Researcher: The target is a DUF600 family protein from Bifidobacterium, possibly a single domain of it: MNDIEMVQGIFPIIAQRLPKNWQRMVFRASYGEDAYSMEYYVRKSNGVFIQCFEMPGVKEDNLLSDFVTMDKMIEGYRRSLDKKDLWWRMTLAVNADGTFKVDYDYDQIEEADDTWEARYLK

The starting binder is this nanobody: QVQLQESGGGLVQAGGSLRLSCTTSGLIFILAVLSWFRQAPGEEREFVGAIVGYRDSGDYADSVKGRFTISRDNAKNTFYLQMNSLKTEDTAVYYCAAEPVLRLEGEEPKVYWGQGTQVTVSS

Co-folded model of the target and the binder:
Amino acid sequence: MNDIEMVQGIFPIIAQRLPKNWQRMVFRASYGEDAYSMEYYVRKSNGVFIQCFEMPGVKEDNLLSDFVTMDKMIEGYRRSLDKKDLWWRMTLAVNADGTFKVDYDYDQIEEADDTWEARYLK
Amino acid sequence: QVQLQESGGGLVQAGGSLRLSCTTSGLIFILAVLSWFRQAPGEEREFVGAIVGYRDSGDYADSVKGRFTISRDNAKNTFYLQMNSLKTEDTAVYYCAAEPVLRLEGEEPKVYWGQGTQVTVSS
């Protein structure tokens, strides 16, 4: 499995939860030794990002179940990598017109969420 | 190679019903905008309706709302146009189309078309 196939597997899981008028979605997955964390942020035309756990009408249990399913796909790709190519954080950004990019971070350094947010939540 | 093929066209009496099918291959069906268009002789191709493969609700042209419904069968990579209460004005060649939902930044959008199937509604 390549990373494009991984993105194609996880995006419909996210997209079914998005409000009809979404404009940009930014997903972050971070992997530690025995744990992962996942969240995504959605912007509408008003320019304000809302975190997935704060979206109206979306239940936390459904999001957590989504993330379990998505983890299997993401780890399927991650485990195919050589150890020196193993990233610890992935960022997927998708715009409403369907354009997307995916970025990876390889150095586990502590940084404030504000730094990541300034890069991606525009 | 992406391919779309329509079937189910034909001759039907006004007030009748017909169901068109579009079988797809070579694309990821759940990640596509799945559309129907039609073209009458001497006219421009006209939007009929669309659905996204991962959602159940669709959008329709005003001229067909309440009469036409798009549905899908993900296991068969096939989507349908159910046409009810047909009118002579619905006579056209009907085309299915698919557009992938995702593309990398810098890539151009791409729409794939079927070859068309004739629907003729007689009075």
């Amino acid at each position: 499995m390549n990373d494009i196939e991984m993105v194609q597997g996880i995006f419909p899981i996210i997209a079914q939860r998005l409000p009809k008028n979404w404009q940009r979605m930014v997903f972050r997955a971070s992997y530690g030794e025995d744990a992962y964390s996942m969240e995504y942020y959605v912007r509408k035309s008003n320019g304000v990002f809302i975190q997935c756990f704060e979206m109206p009408g979306v239940k936390e249990d459904n999001l957590l179940s989504d993330f379990v399913t998505m983890d299997k796909m993401i780890e399927g790709y991650r485990r195919s990598l050589d150890k020196k190519d193993l990233w610890w954080r992935m960022t997927l950004a998708v715009n409403a017109d369907g354009t997307f990019k995916v970025d990876y971070d390889y150095d586990q350094i502590e940084e404030a969420d504000d730094t990541w947010e300034a890069r991606y939540l525009k | 190679q992406v391919q779309l093929q329509e079937s189910g066209g034909g001759l039907v009496q006004a007030g009748g019903s017909l169901r068109l099918s579009c079988t797809t291959s070579g694309l990821i069906f759940i990640l596509a905008v799945l559309s129907w268009f039609r073209q009458a002789p001497g006219e421009e191709r006209e939007f009929v309706g669309a659905i996204v493969g991962y959602r159940d609700s669709g959008d329709y042209a005003d001229s067909v709302k309440g009469r036409f419904t798009i549905s899908r069968d993900n296991a068969k990579n096939t989507f349908y146009l159910q046409m009810n209460s047909l009118k002579t004005e619905d006579t056209a060649v009907y085309y299915c189309a698919a557009e992938p939902v995702l593309r990398l930044e810098g890539e151009e959008p791409k729409v794939y078309w079927g070859q068309g199937t004739q629907v003729t509604v007689s009075s």

Where is the site?

Modeller: It spans a helical face of the target, from I4 to Q16, the loop residues L18 and K20, and a stretch from V94 to K101 that is mostly strand. Numbering is sequential along each chain, with no antibody scheme. All structures and effects here come from comparing computed models, not from measurement.

Researcher: How does L104P alter the way the binder recognises the target?

Modeller: Predicted recognition is about the same, so the start remains the running best. In CDR3, L104 rests against the target's I4 and F100, while proline reaches only F100. The binder's D59 also gains a salt bridge to the target's K20, with no net benefit.

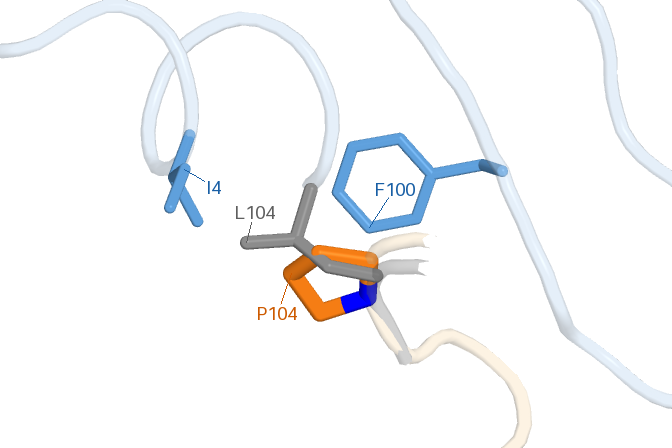
L104P beside the target's I4 and F100, with the old side chain gray, the new one orange and target residues blue. Each close-up shows one of several predicted models, with close polar atoms joined by dashes; the discussion ignores those that don't recur across predictions.

Researcher: Would Y54V count as an affinity-maturing change?

Modeller: No, it sharply erodes predicted affinity. Y54, in CDR2, lies against P12 and A15 on the target's helix, and with valine the binder cannot be placed reliably. A short, branched side chain probably cannot cover the surface that the ring does.

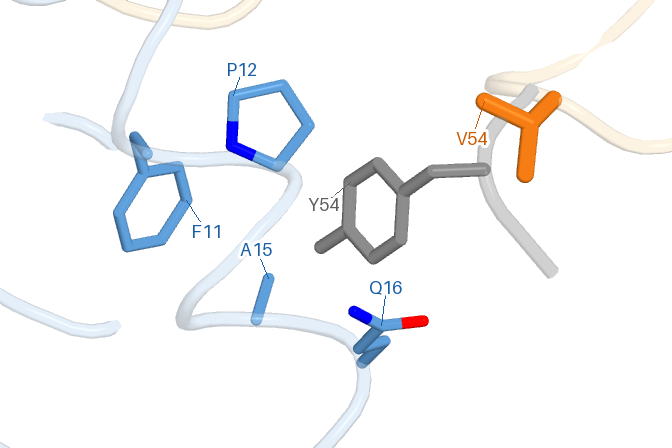
Y54V with the target's F11, P12, A15 and Q16.

Researcher: Do R103V and L104I together improve complementarity at the interface?

Modeller: No, modelled binding is far worse, and the pose becomes uncertain. R103, in CDR3, forms a salt bridge with the target's D97 and hydrogen-bonds to the backbone of D97, G98 and F100. Valine cannot supply arginine's charge or reach, but L104I also alters the residue facing the target's I4 and F100, so the blame cannot be divided.

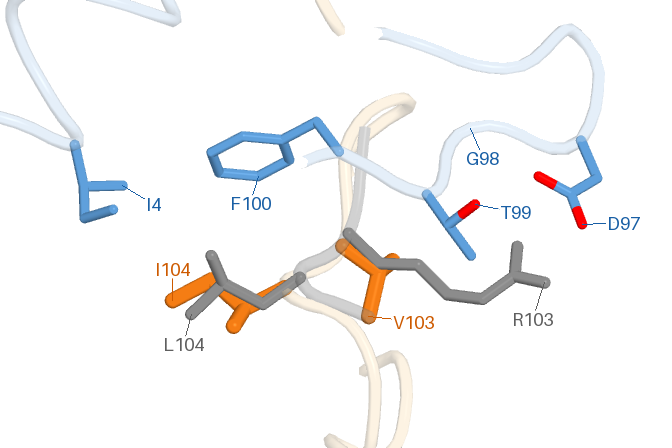
R103V and L104I with the target's I4 and D97 to F100.

Researcher: Is a variant with L31N and E99T worth pursuing?

Modeller: Yes, it is predicted to bind better and becomes the running best. In CDR1, L31 simply touches the target's Q8 and P12. Asparagine keeps the P12 contact and hydrogen-bonds to Q8's side chain and backbone, amide meeting amide. The binder's I30 now reaches the target's P12, and Y54 adds F11 and Q16. The binder's position 99, in CDR3, makes no lasting contact either way, though this step cannot separate the two changes.

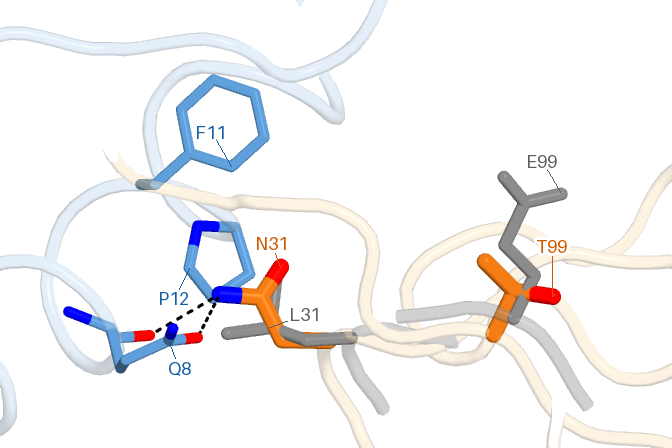
L31N and E99T, shown with the target's Q8, F11 and P12.

Researcher: Suppose I claim that N31Y, R55N and S57T make a better binder than the running best. Do you agree?

Modeller: I disagree: predicted binding is far worse, with no dependable pose. The variant gives up the amide that bonds to the target's Q8, and the CDR2 arginine that bonds to the backbone of the target's A15 and L18. S57, also in CDR2, only grazes the target's K20. No single change can be blamed.

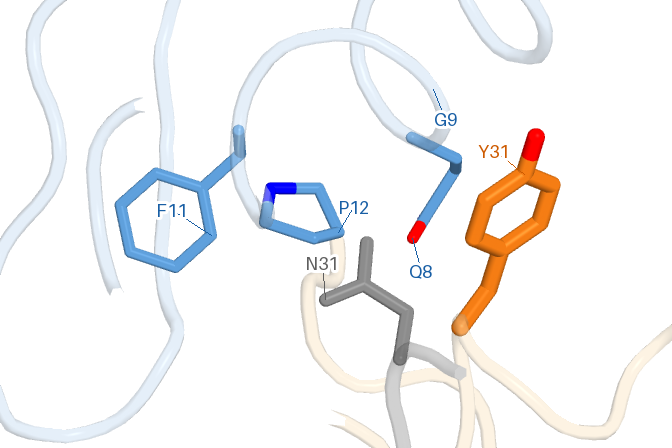
N31Y with the target's Q8, G9, F11 and P12.

Researcher: Is binding preserved, improved or reduced by N31L?

Modeller: Reduced, in the prediction. Leucine still touches the target's Q8 and P12 but cannot form asparagine's hydrogen bonds, and the binder's Y54 loses hold of F11, P12 and Q16. Since E99T is still present, this shows that N31 itself contributes, probably by anchoring CDR1 to Q8.

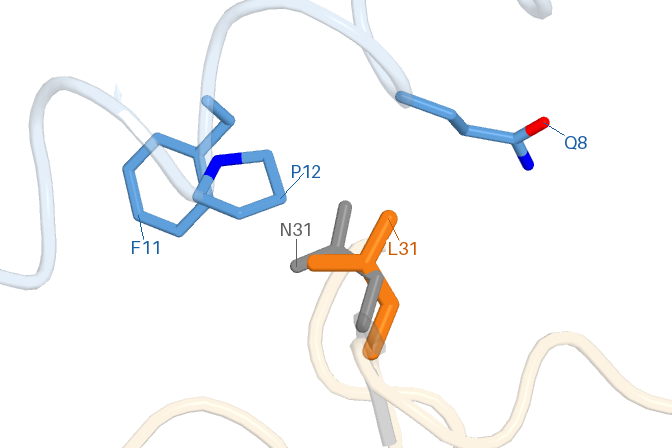
N31L with the target's Q8, F11 and P12.

Researcher: What does I28Y do to recognition?

Modeller: Predicted recognition improves, and this is the new running best. In CDR1, isoleucine meets only the target's Q8, whereas tyrosine also reaches E5. The broader ring plausibly covers more of the helix, outweighing the loss of the binder's Y54 contact with F11.

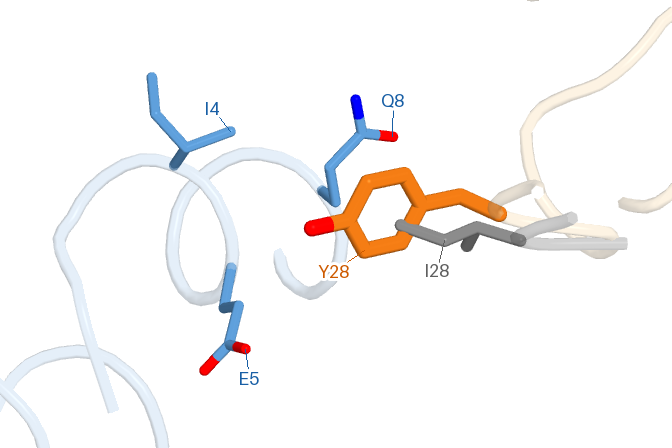
I28Y with the target's I4, E5 and Q8.

Researcher: Does L102N mature affinity?

Modeller: No, computed affinity falls steeply, and no convincing pose emerges. L102, in CDR3, nestles against the target's F11 and F100. Those rings offer a nonpolar surface, where an amide would probably shed water without finding hydrogen-bond partners in return.

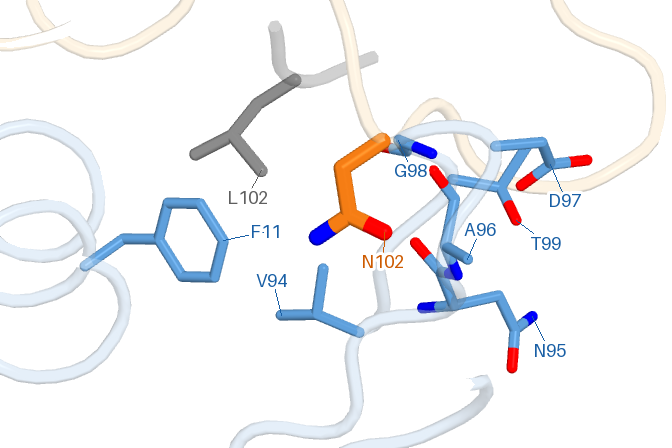
L102N laid onto the earlier design's pose, with the target's F11 and V94 to T99.

Researcher: Does L104P improve complementarity in the present running best?

Modeller: No, modelled binding is essentially unchanged, and leucine stays. Proline again keeps the contact with the target's F100 and gives up I4, which suggests that touching I4 adds little.

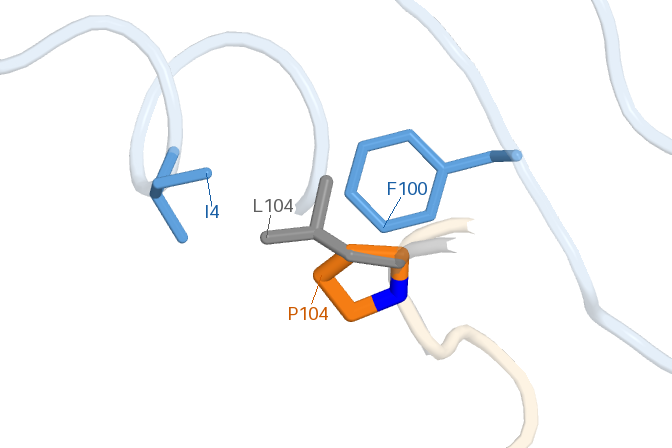
L104P with the target's I4 and F100.

Researcher: Is R103W worth pursuing for binding?

Modeller: No, it is expected to bind far worse. Tryptophan lies along the target's D97, G98 and T99, and the backbone pairing with G98 and F100 survives. The salt bridge and the hydrogen bond to D97's backbone both vanish, so bulk seems a poor substitute for arginine's polar tip.

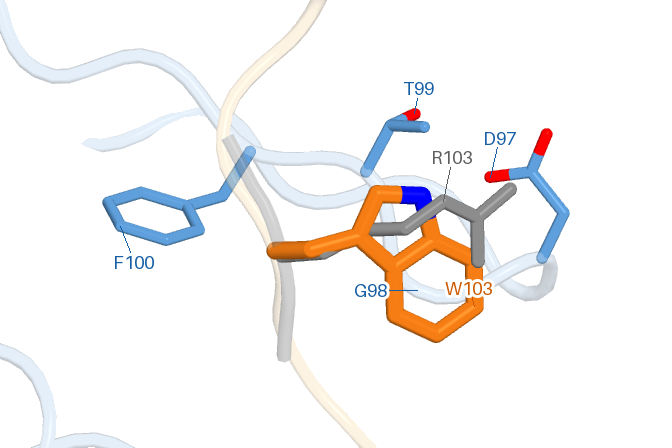
R103W with the target's D97, G98, T99 and F100.

Researcher: Take the claim that S57D, L104P and V111T together beat the running best. Agree or disagree?

Modeller: Agree, predicted binding is better, and all three carry forward. S57 has no stable contact, but aspartate forms a salt bridge with the target's K20, and the binder's Y54 regains F11. P104 keeps the target's F100, while position 111 in CDR3 stays clear of the target. L104P was neutral alone, so the new charge pair is a plausible cause, though no variant isolates it.

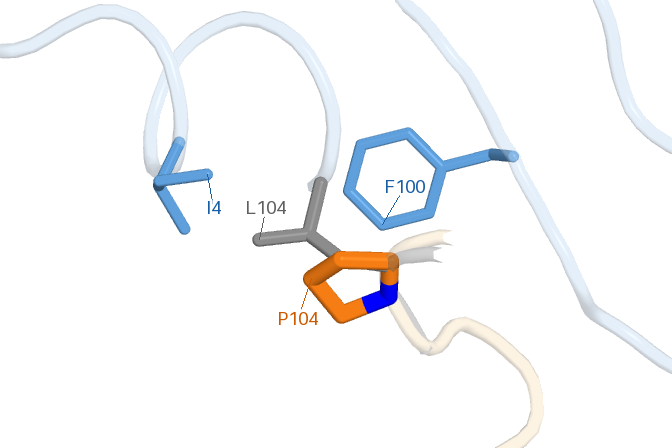
L104P with the target's I4 and F100.

Researcher: Does P100N preserve, improve or reduce binding?

Modeller: It improves modelled binding and becomes the running best. The binder's position 100, in CDR3, has no steady contact before or after. Nearby, L102 now touches the target's Q8 and hydrogen-bonds to it through its own backbone. Meanwhile the binder's Y54 loses Q16, V101 loses F11, and R103 loses its salt bridge to D97. Removing proline may let the loop settle differently, but the contacts alone do not explain the gain.

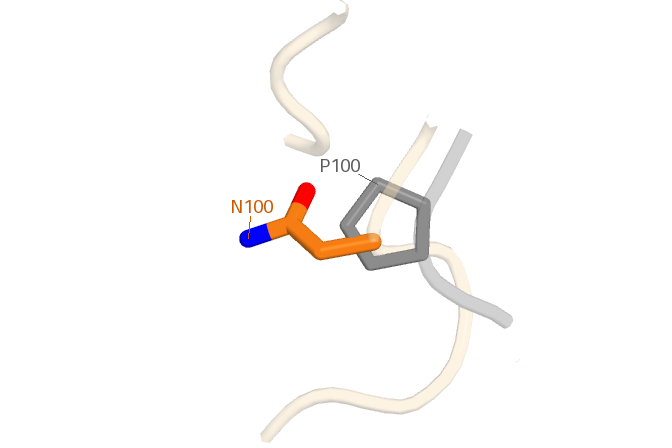
P100N, with no target residue close enough to be drawn.

Researcher: How do D57E and R103P affect recognition?

Modeller: Predicted recognition is far worse, and the binder has no trustworthy placement. Glutamate keeps the charge that pairs with the target's K20 but lengthens the side chain. Proline removes both the arginine and the backbone NH at a position that pairs with the target's G98 and F100. Chemistry makes proline the likelier cause, but this step cannot establish that.

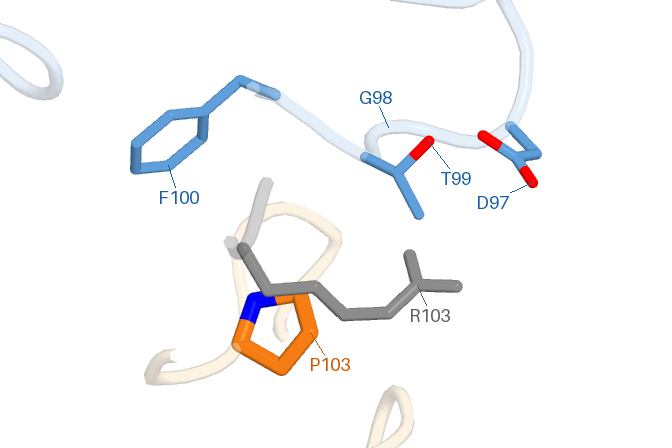
R103P laid onto the earlier design's pose, with the target's D97 to F100.

Researcher: Would Y28F with R55K be affinity-maturing?

Modeller: No, predicted affinity stays about flat, and neither is kept. Phenylalanine touches the target's E5 and Q8, suggesting that tyrosine's hydroxyl is dispensable. R55 by now only skims the target's A15, Q16, L18 and K20, and lysine likewise brushes A15 and L18.

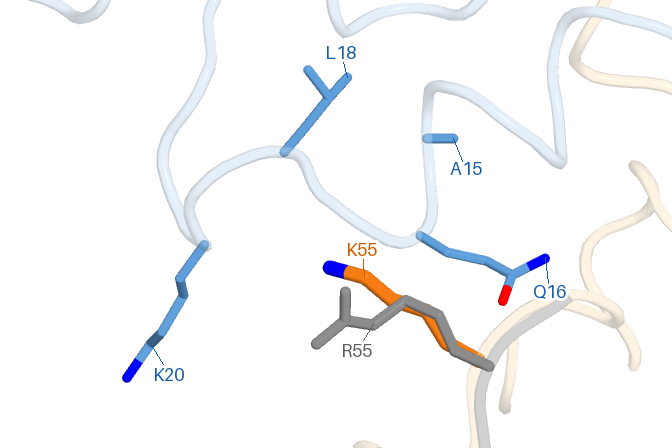
R55K with the target's A15, Q16, L18 and K20.

Researcher: Do Y28I and N31L improve the fit to the target?

Modeller: No, computed binding worsens greatly. I28 still touches the target's Q8, but L31 keeps only P12, and the hydrogen bonds to Q8 from positions 31 and 102 disappear. The binder's R103 gains a contact with the target's T99, which does not compensate. Both restored residues were also less favorable in earlier single comparisons.

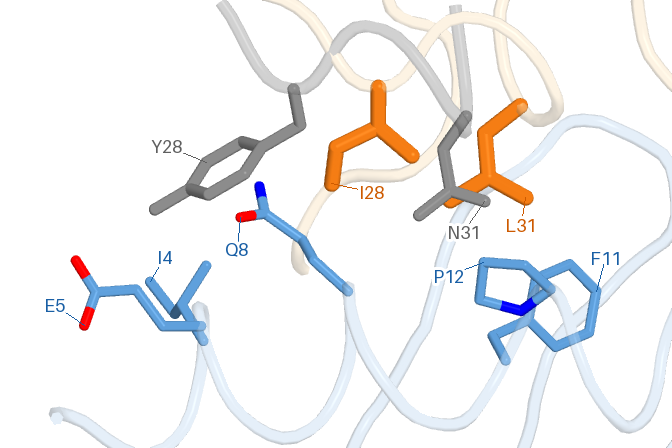
N31L and Y28I with the target's I4, E5, Q8, F11 and P12.

Researcher: Is a variant with I30S, R55W and L102N worth taking further?

Modeller: No, it is predicted to bind far worse. S30, in CDR1, still meets the target's P12, and W55 leans on K20 and W22. N102 keeps the backbone bond to Q8 and the F11 contact but no longer nestles against Q8 or F100, and the binder's N31 loses its bond to Q8's side chain. L102N was harmful alone and may be enough to explain this, leaving the other two unjudged.

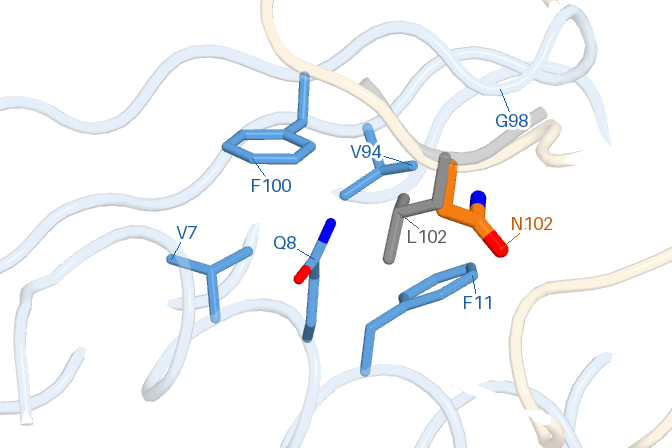
L102N with the target's V7, Q8, F11, V94, G98 and F100.

Researcher: Say I claim that E105T makes a better binder. Do you agree?

Modeller: I disagree: the predictions are about equal, so E105 stays. Both residues pair backbone to backbone with the target's F100. Threonine trades the contact with the target's K101 for a side-chain hydrogen bond to F100's backbone. This CDR3 position appears to work mainly through its main chain.

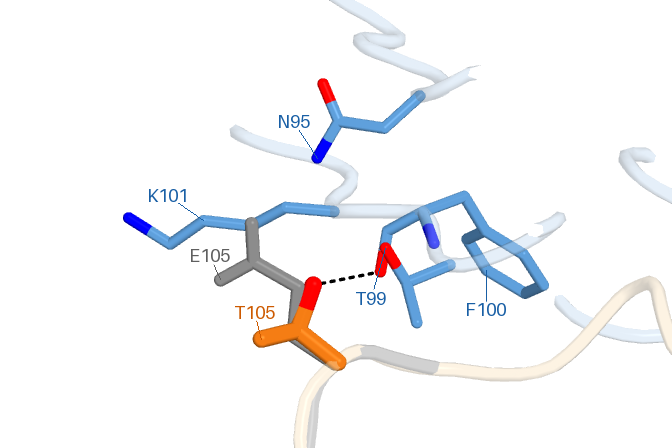
E105T with the target's N95, T99, F100 and K101.

Researcher: With R103P alone, is binding preserved, improved or reduced?

Modeller: Greatly reduced, in the model. The hydrogen bonds to the target's D97, G98 and F100 disappear, and proline only brushes the last two, probably because it lacks both a backbone NH and a polar tip. The binder's P104 loses F100, and N31 and L102 loosen their hold on Q8. New CDR2 contacts with the target's Q16 and K20 do not make up for it.

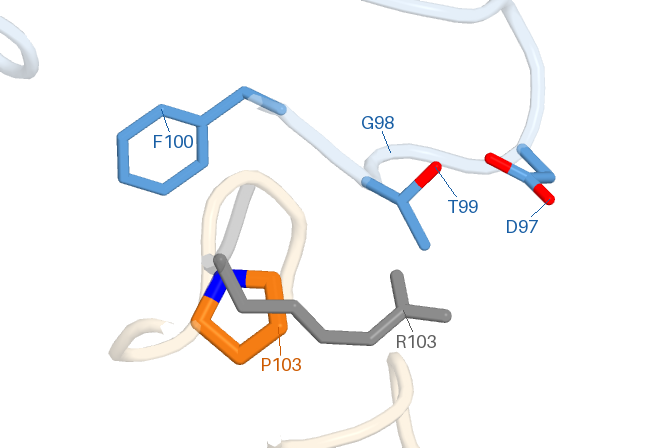
R103P with the target's D97, G98, T99 and F100.

Researcher: Which design is best overall?

Modeller: The one reached at the P100N step, which carries I28Y, L31N, S57D, E99T, P100N, L104P and V111T. It is predicted to bind far better than the start, with a confidently modelled interface: QVQLQESGGGLVQAGGSLRLSCTTSGLYFINAVLSWFRQAPGEEREFVGAIVGYRDDGDYADSVKGRFTISRDNAKNTFYLQMNSLKTEDTAVYYCAATNVLRPEGEEPKTYWGQGTQVTVSS

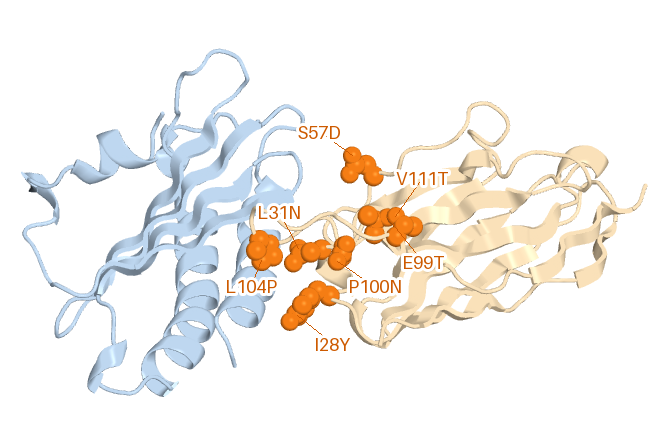
The whole final complex, with the target pale blue, the binder pale orange and side chains that differ from the start as orange spheres.

Researcher: What does this target want from a binder?

Modeller: Along the target's helix, the predictions favor an aromatic ring at binder position 28 near E5 and Q8, asparagine at 31 to hydrogen-bond with Q8, and tyrosine at 54 over F11, P12 and A15. Aspartate at 57, facing the target's K20, is favored more tentatively.

In CDR3, they favor nonpolar leucine at 102 against the target's F11 and F100, and arginine at 103 bonding to D97's backbone, with the main chain at 103 and 105 pairing along G98 and F100. Asparagine is preferred to proline at binder position 100, while 104 accepts leucine or proline and 105 accepts glutamate or threonine.

They argue against leucine at 31, shrinking Y54 to valine, a polar amide at 102, and tryptophan or proline in place of R103.